Mutating a nanobody against a HigA family antidote protein

An exposed phenylalanine on a helix was the most distinctive residue of this site on the target, a HigA family addiction module antidote protein from Acidaminococcus. All structures and binding effects here were model predictions, and experiments might show otherwise.

Target sequence: MSNTIVYEDGTAFHPGSYLEDLLDDWQMTPAQFAHKLGKPLETVDQLLAGEIPVDLELASKLEEATEISAAAWLNLQFMFDEKVEAHKK

Starting nanobody: EVQLVESGGGLVQPGGSLTLSCAASGFTGGGDLMAWYRQAPGKKRELVAGISKGGRTNYMDSVKGRFTISRDNAKNSVYLQMNSLRAEDTAVYYCARVEFDPRNPLRNYISWGQGTLVTVSS

In silico complex, binder last:
């Protein structure tokens, strides 16, 4: 699954796309981030690929690891889901 | 300036129910995200439930199936229905209104209510 979906009227960005940019900025590998997040590498790989949602528990872990609020991570997921749902017809 | 006023807290027996309400005033609408946080003594404030402007919801695992967040955009209000309450739900519950920077959604501003105490005790 892609962490970014392009539609005619805009792009849906999975929260994993934002995490990918942060890790690039920090020059941090997914394995290093998994250690910081307290989750298996597989979970981080799935998140970066847009294959799992950010729920409230993961959002809280992301806040601890990134200093970006859990509310922001949760809202990114809501925005992604709304865009995807708007194009399911 | 956003003002958030929580109500509905109180003392309830285990297994009981409470409805928390939060009225928002002094601004246009309920923000991008409305949320309930809670803080038990000696613990950090934690996000319990969130609801988007479009009505999507998410809950912490320990309250799924027991708590329901809802919003009434016409009344600028958000609610938390709490059922099957347990002693570990005892906390001060805070309503929060979250606005996100349209140019950088990783940045946000949170407005907090004063909190309402929920005590679950036999």
């Amino acid at each position: 699954m892609s962490n970014t979906i392009v539609y005619e009227d805009g792009t849906a960005f999975h929260p994993g796309s934002y995490l990918e940019d942060l890790l690039d900025d920090w020059q941090m590998t997914p394995a290093q981030f998994a250690h910081k997040l307290g989750k298996p590498l597989e979970t981080v790989d799935q998140l970066l690929a847009g294959e799992i949602p950010v729920d409230l528990e993961l959002a809280s872990k992301l806040e601890e690891a990134t200093e970006i609020s859990a509310a922001a991570w949760l809202n990114l997921q809501f925005m992604f889901d709304e865009k995807v749902e708007a194009h399911k017809k | 300036e956003v003002q958030l006023v929580e109500s509905g807290g109180g003392l309830v027996q285990p297994g009981g129910s409470l409805t928390l309400s939060c009225a928002a005033s002094g601004f246009t609408g309920g923000g991008d995200l409305m949320a309930w946080y809670r803080q038990a003594p000696g613990k950090k404030r934690e996000l319990v439930a969130g609801i988007s402007k479009g009505g999507r919801t998410n809950y912490m695992d320990s309250v799924k199936g027991r708590f329901t967040i809802s919003r009434d955009n016409a009344k600028n209000s958000v609610y938390l229905q709490m059922n099957s309450l347990r002693a570990e739900d005892t906390a001060v519950y805070y309503c929060a209104r979250v606005e996100f920077d349209p140019r950088n959604p990783l940045r946000n501003y949170i407005s907090w209510g004063q909190g309402t105490l929920v005590t679950v005790s036999s």

Numbering ran sequentially along each chain, not by an antibody scheme, and every mutation was in the binder. At the start, that phenylalanine, target Phe78, lay against binder Leu33 of CDR1 and Ser52, Arg56 and Asn58 of CDR2. CDR3 covered target Ala71 and Ala72 and reached a hydrophobic patch of Tyr18, Leu22, Ile68 and Leu76. This design was the initial running best.

With p.Arg56Tyr, the first step, predicted affinity held. The arginine had rested on target Phe78, Asp81 and Glu82, with a hydrogen bond to the Asp81 backbone and a salt bridge to Glu85. Tyrosine kept only the packing, and binder Lys44 also lost its salt bridge to target Glu64. Either these polar links were worth little or the ring made up for them. The mutation was not kept.

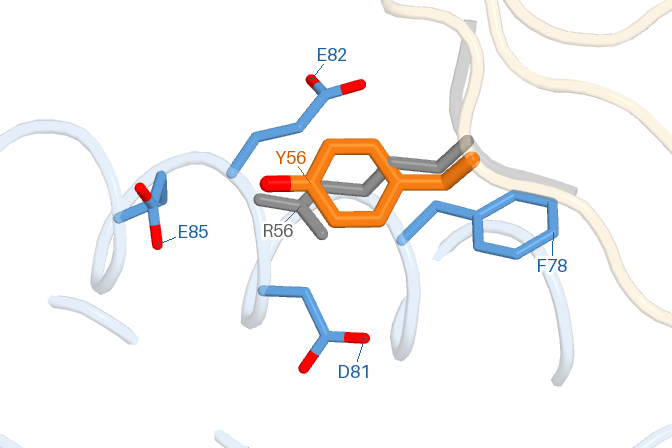
Binder p.Arg56Tyr beside target Phe78, Asp81, Glu82 and Glu85, with the old side chain gray, the new one orange and target residues blue. In every panel, a dashed line is a polar contact in that particular model; the description keeps to bonds found in a majority of the models.

Binding was modelled for p.Leu106His, which hurt it badly. Leucine in CDR3 had sat against target Tyr18, Leu22 and Ile68. Histidine lost Tyr18, and binder Phe100 shifted off target Ala71 toward Leu76 and Met79. A polar ring probably suited this greasy patch poorly, and the leucine stayed.

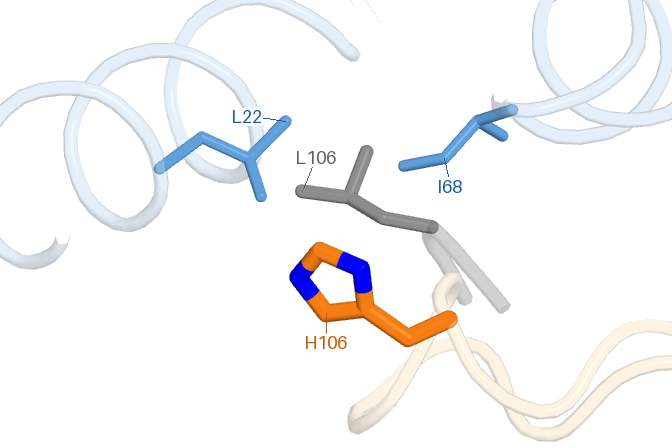
Binder p.Leu106His near target Leu22 and Ile68, with the old binder laid onto the new pose.

By the predictions, p.Pro105Trp was a large loss for binding. Tryptophan touched target Tyr18 and Leu76 just as proline had, but its CDR3 neighbor Leu106 came away from Tyr18. The bulky indole may have crowded that leucine out of position. The starting design remained the running best.

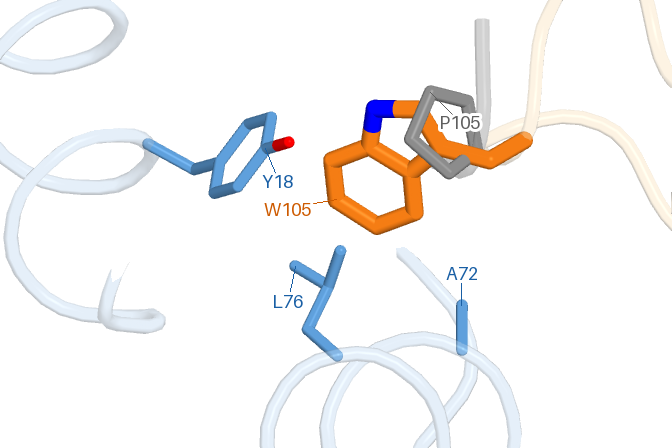
Binder p.Pro105Trp with target Tyr18, Ala72 and Leu76.

The combination p.Gly31Asn/p.Ile51Val/p.Gly54Ala/p.Arg56Tyr was predicted to bind more tightly than the running best. Binder Asn31 grazed target Asn75, where glycine had made no lasting contact. Binder Val51 and Ala54 only brushed target Phe78 and Glu82, respectively, like their predecessors, and Tyr56 again kept the arginine's packing without its polar bonds. Replacing two glycines might have steadied the loops, but the contacts did not explain the gain, and no single mutation could be credited. All four were carried forward.

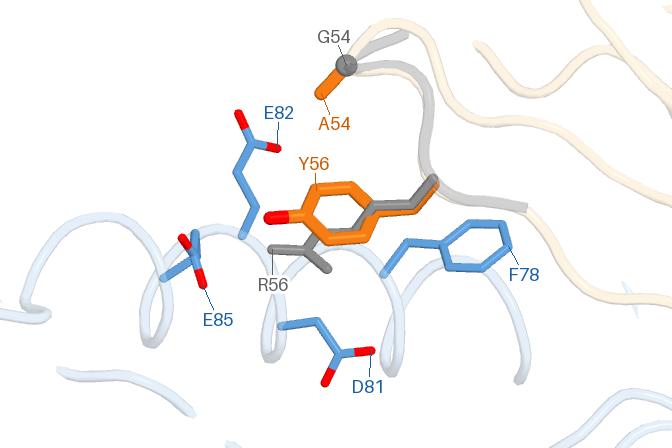
Binder p.Gly54Ala/p.Arg56Tyr with target Phe78, Asp81, Glu82 and Glu85.

For the p.Asn58Ile variant, computed affinity fell relative to the running best. The CDR2 asparagine had touched target Asp55, Leu74 and Phe78 while hydrogen bonding to the Leu56 backbone. Isoleucine, whose side chain cannot form that bond, kept only Leu74 and Phe78. Binder Asn31 gained a hydrogen bond to target Asn75, and binder Asp61 escaped the like charges of target Asp55 and Glu57, but apparently neither was enough. The mutation was dropped.

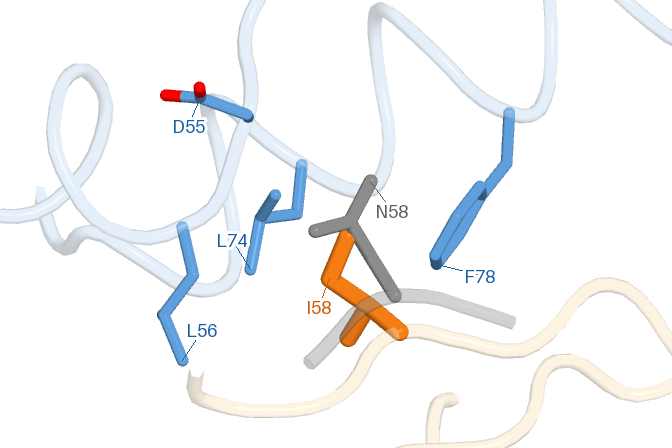
Binder p.Asn58Ile among target Asp55, Leu56, Leu74 and Phe78.

In the p.Asn31Phe/p.Val98Ile/p.Pro105Met/p.Asn108Gln variant, the binder's modelled hold was much weaker. Binder Met105 left target Tyr18 and Leu76 for Met79, and binder Phe31 found no stable partner. Binder Ile98 still met target Ala71, and Gln108 preserved the hydrogen bond to target Ser69. Longer side chains may have unsettled CDR3, though the blame could not be apportioned. None was kept.

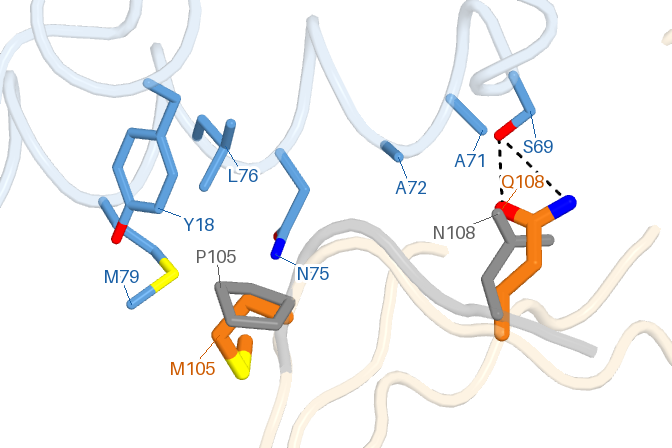
Binder p.Pro105Met/p.Asn108Gln with target residues including Tyr18, Ser69, Leu76 and Met79.

As a result of p.Asn108Asp, predicted affinity increased. Both side chains at this CDR3 position hydrogen bonded to target Ser69, so the contacts offered no explanation. A carboxylate can accept a stronger bond from a hydroxyl than an amide can, but any such advantage here was conjecture. Asp108 joined the running best.

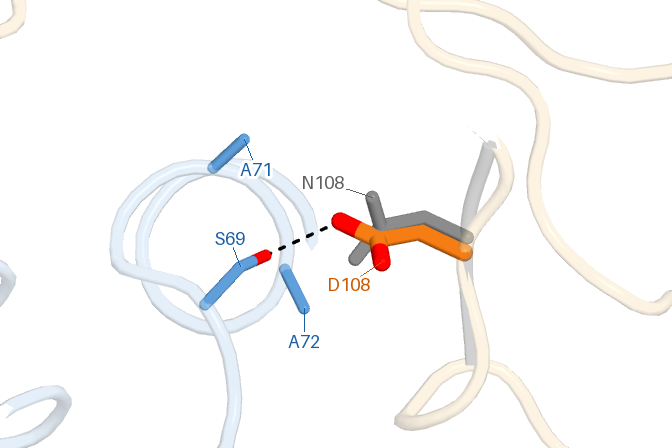
Binder p.Asn108Asp beside target Ser69, Ala71 and Ala72.

Binding was computed for p.Ser52Phe/p.Thr57Trp/p.Asn58Val/p.Tyr59Asp, which weakened it. In CDR2, Phe52 added target Leu74 and Asn75 to the serine's contact with Phe78, while binder Val58 lost the bond to the target Leu56 backbone. Binder Trp57 and Asp59 made little or no contact. Binder Leu33 also came off target Phe78, although Ala54 moved onto it. Crowding and the missing hydrogen bond were both plausible causes, and the set was discarded.

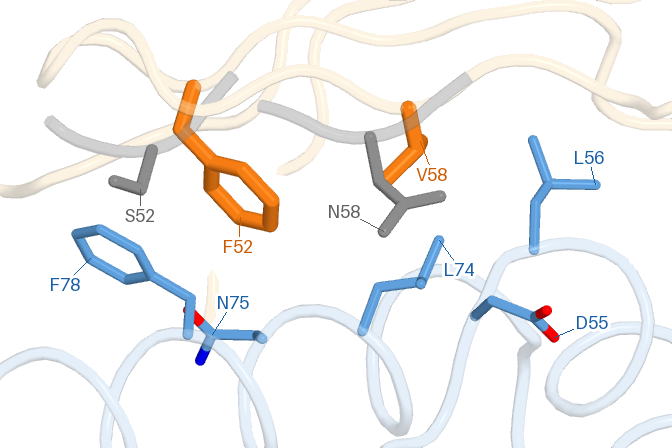
Binder p.Ser52Phe/p.Asn58Val with target Asp55, Leu56, Leu74, Asn75 and Phe78.

As modelled, p.Ser52Gly/p.Asn58Gln/p.Val98Ile/p.Phe100Ile was a heavy loss for binding. Binder Gln58 kept the asparagine's packing but not its backbone hydrogen bond, suggesting that the amide's reach mattered. Binder Ile100 retained target Asn75 while losing Ala71 and Ala72, whose small side chains had made room for a flat ring. Binder Gly52 hardly reached target Phe78, and Ile98 stayed on target Ala71. These effects could not be separated, and the running best stood.

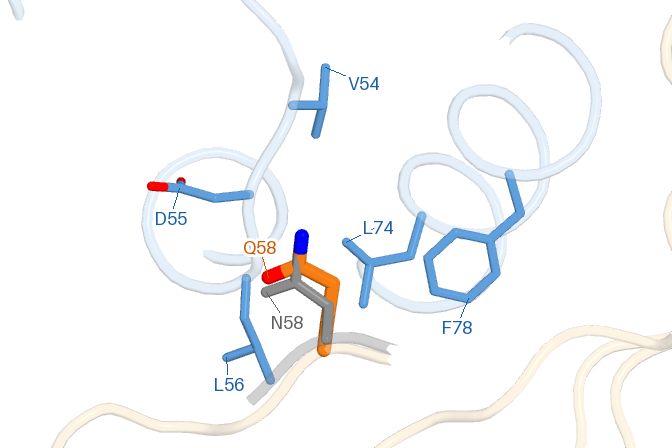
Binder p.Asn58Gln with target Val54, Asp55, Leu56, Leu74 and Phe78.

The next step, p.Gly50Pro, came out tighter than the running best in the prediction. Glycine in CDR2 had only skimmed target Phe78, whereas proline pressed against both Leu74 and Phe78. Binder Leu33 gained target Asn75 and binder Asn58 gained packing with target Leu56, while binder Ser52 and Asn58 eased off Phe78. The compact nonpolar ring probably filled a gap left by glycine. It was carried forward.

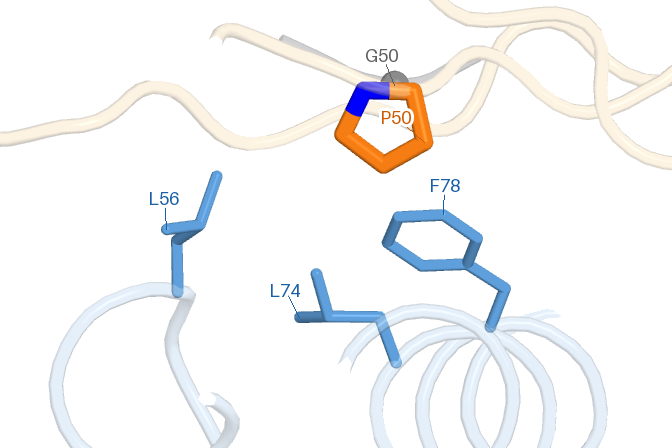
Binder p.Gly50Pro beside target Leu56, Leu74 and Phe78.

For the p.Arg103Leu variant, expected affinity stayed level. Neither side chain at this CDR3 position made lasting contact with the target, which probably explained why exchanging a charge for a hydrocarbon mattered so little. Arginine was retained.

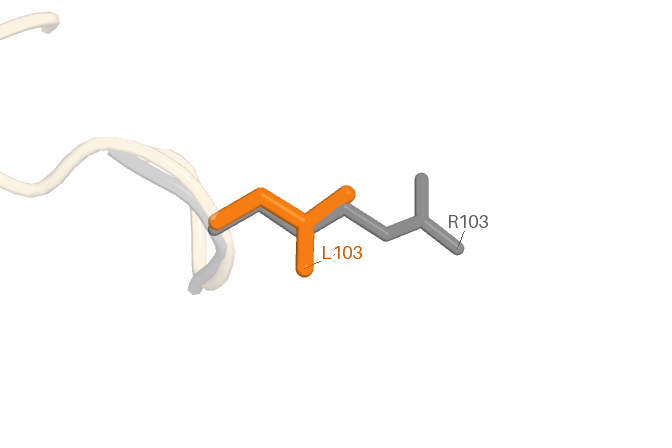
Binder p.Arg103Leu, with no target residue close enough to be drawn.

In the p.Pro50Phe/p.Asn58Leu/p.Val98Tyr/p.Asp108Met variant, the predicted hold on the target was far weaker. Binder Phe50 added target Ala71, which binder Tyr98 also touched, as the valine had. Binder Leu58 and Met108 offered only packing in place of hydrogen bonds to target Leu56 and Ser69, and binder Leu106 lost target Leu22. Extra hydrophobic bulk apparently could not replace the earlier fit, though no one mutation was shown to be responsible. All were dropped.

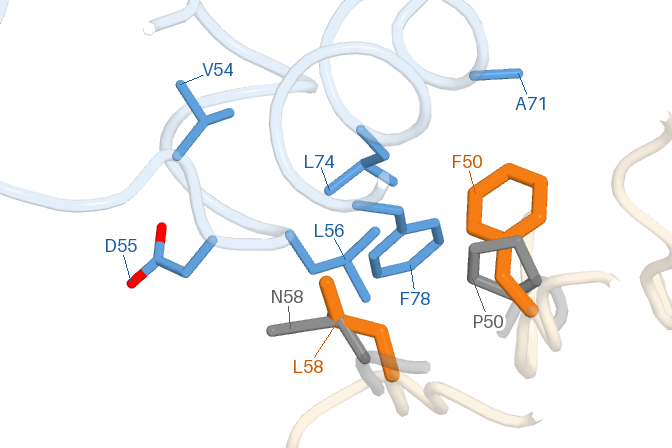
Binder p.Pro50Phe/p.Asn58Leu with target residues including Leu56, Ala71, Leu74 and Phe78.

As a result of p.Leu33Gln, computed affinity decreased. The CDR1 leucine had spanned target Ala71, Asn75 and Phe78 along one helix face. Glutamine hydrogen bonded to the Ala71 backbone but let go of the other two. The new bond seemingly did not repay the lost nonpolar cover or the cost of taking an amide out of water, and leucine stayed.

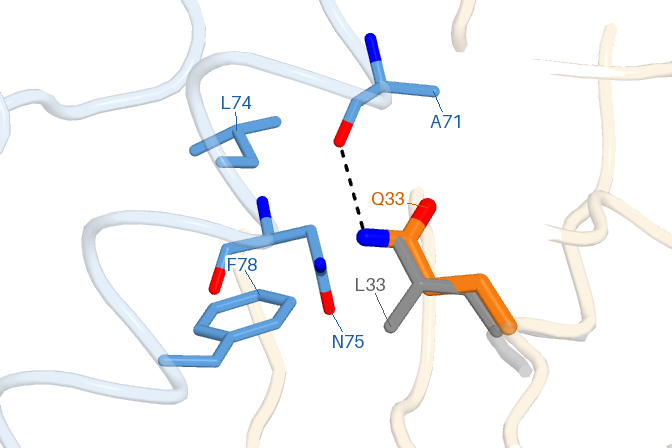
Binder p.Leu33Gln with target Ala71, Leu74, Asn75 and Phe78.

Binding was modelled for p.Asp108Tyr, which neither helped nor hurt. Where aspartate had simply bonded to target Ser69, tyrosine bonded to that residue's backbone and lay against Ser69 and Ala72. Meanwhile binder Val98 and Phe100 lost target Ala71, so gains and losses may have cancelled. The running best was unchanged.

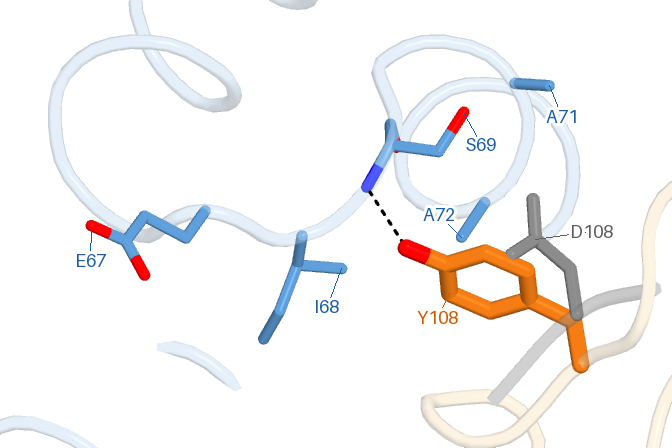
Binder p.Asp108Tyr near target Glu67, Ile68, Ser69, Ala71 and Ala72.

Going by the prediction, p.Pro105Phe was a non-event for binding. Phenylalanine traded target Tyr18 and Leu76 for Met79, and binder Asn58 lost target Leu74. The proline's own contacts therefore seemed replaceable. Unlike tryptophan in the starting design, phenylalanine left binder Leu106 on target Tyr18, which may have been the difference. Proline was retained.

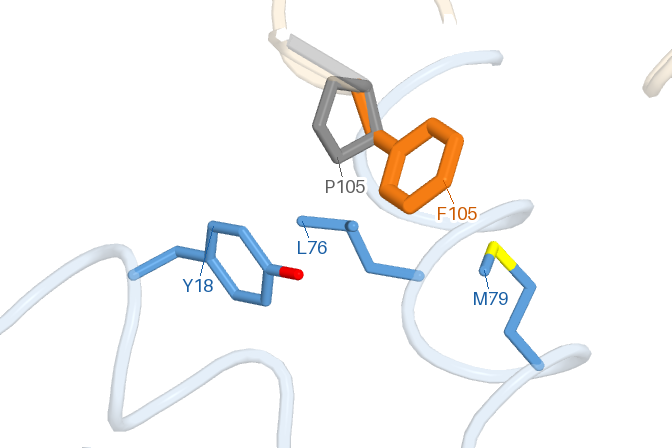
Binder p.Pro105Phe with target Tyr18, Leu76 and Met79.

The reversion p.Asp108Asn was predicted to be about indistinguishable from the running best. The hydrogen bond to target Ser69 persisted. The earlier advantage of aspartate thus did not recur in a binder carrying Pro50, for reasons the contacts did not reveal. Aspartate stayed, although its charge looked dispensable.

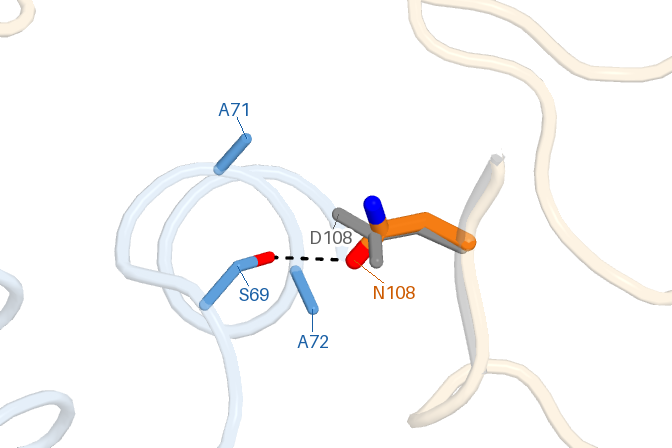
Binder p.Asp108Asn beside target Ser69, Ala71 and Ala72.

For the p.Asp108Ser variant, modelled affinity stayed level with the running best. The short hydroxyl side chain also bonded to target Ser69, suggesting that this position accepted hydrogen bonding partners of quite different sizes. The mutation was not adopted.

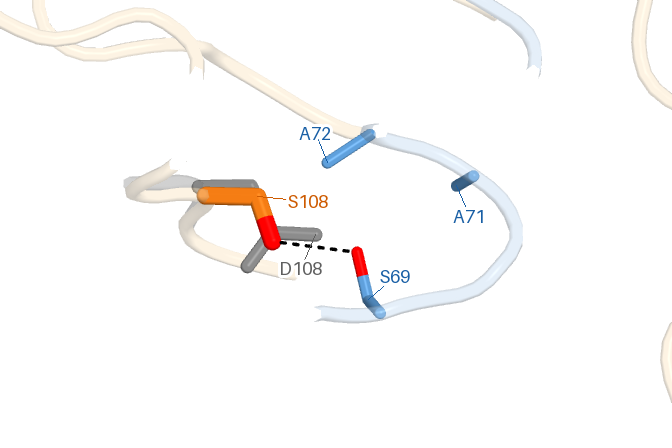
Binder p.Asp108Ser beside target Ser69, Ala71 and Ala72.

In the p.Ser52Tyr variant, the binder's computed hold was much weaker. Serine had by now only brushed target Phe78, whereas tyrosine leaned on it and hydrogen bonded to Asn75. However, binder Leu33 lost target Ala71, Asn75 and Phe78. The ring probably displaced that leucine, echoing its loss of Phe78 in the variant containing Phe52. Serine was kept.

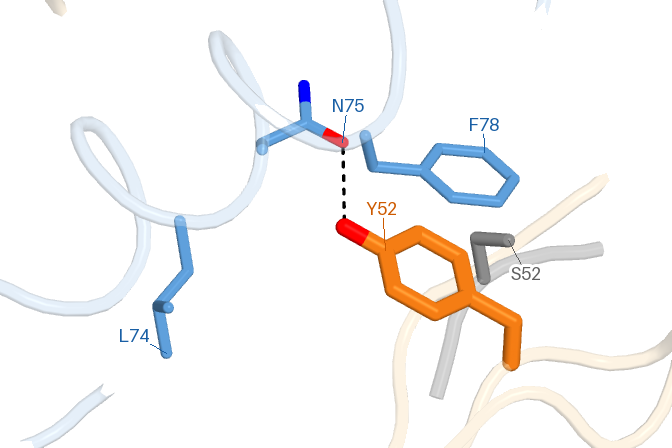
Binder p.Ser52Tyr with target Leu74, Asn75 and Phe78.

The best design overall carried p.Gly31Asn/p.Gly50Pro/p.Ile51Val/p.Gly54Ala/p.Arg56Tyr/p.Asn108Asp. It was predicted to bind far better than the start, and its interface was modelled with confidence.

Final nanobody: EVQLVESGGGLVQPGGSLTLSCAASGFTGGNDLMAWYRQAPGKKRELVAPVSKAGYTNYMDSVKGRFTISRDNAKNSVYLQMNSLRAEDTAVYYCARVEFDPRNPLRDYISWGQGTLVTVSS

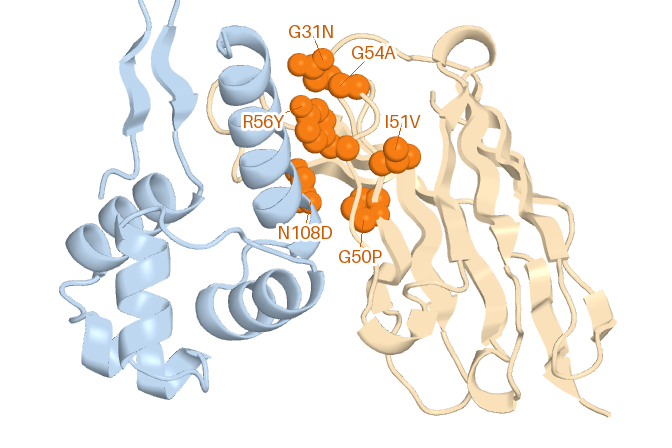
The whole final complex, with the target pale blue, the binder pale orange and side chains that differ from the start as orange spheres.

Against this target, the predictions favored close nonpolar cover of the helix face bearing Ala71, Leu74, Asn75 and Phe78, supplied by binder Leu33 and a compact Pro50, alongside Val98 and Phe100. They also favored leucine at binder position 106, for the patch around target Tyr18, and asparagine at binder position 58, where every replacement lost the bond to the target Leu56 backbone. There was more freedom at binder position 108, provided it hydrogen bonded to target Ser69, and binder position 56 accepted arginine or tyrosine along target Phe78. The predictions disfavored the polar replacements tried at binder positions 33 and 106, tryptophan at 105 and aromatic bulk at 52, where new contacts came at the expense of a neighboring leucine.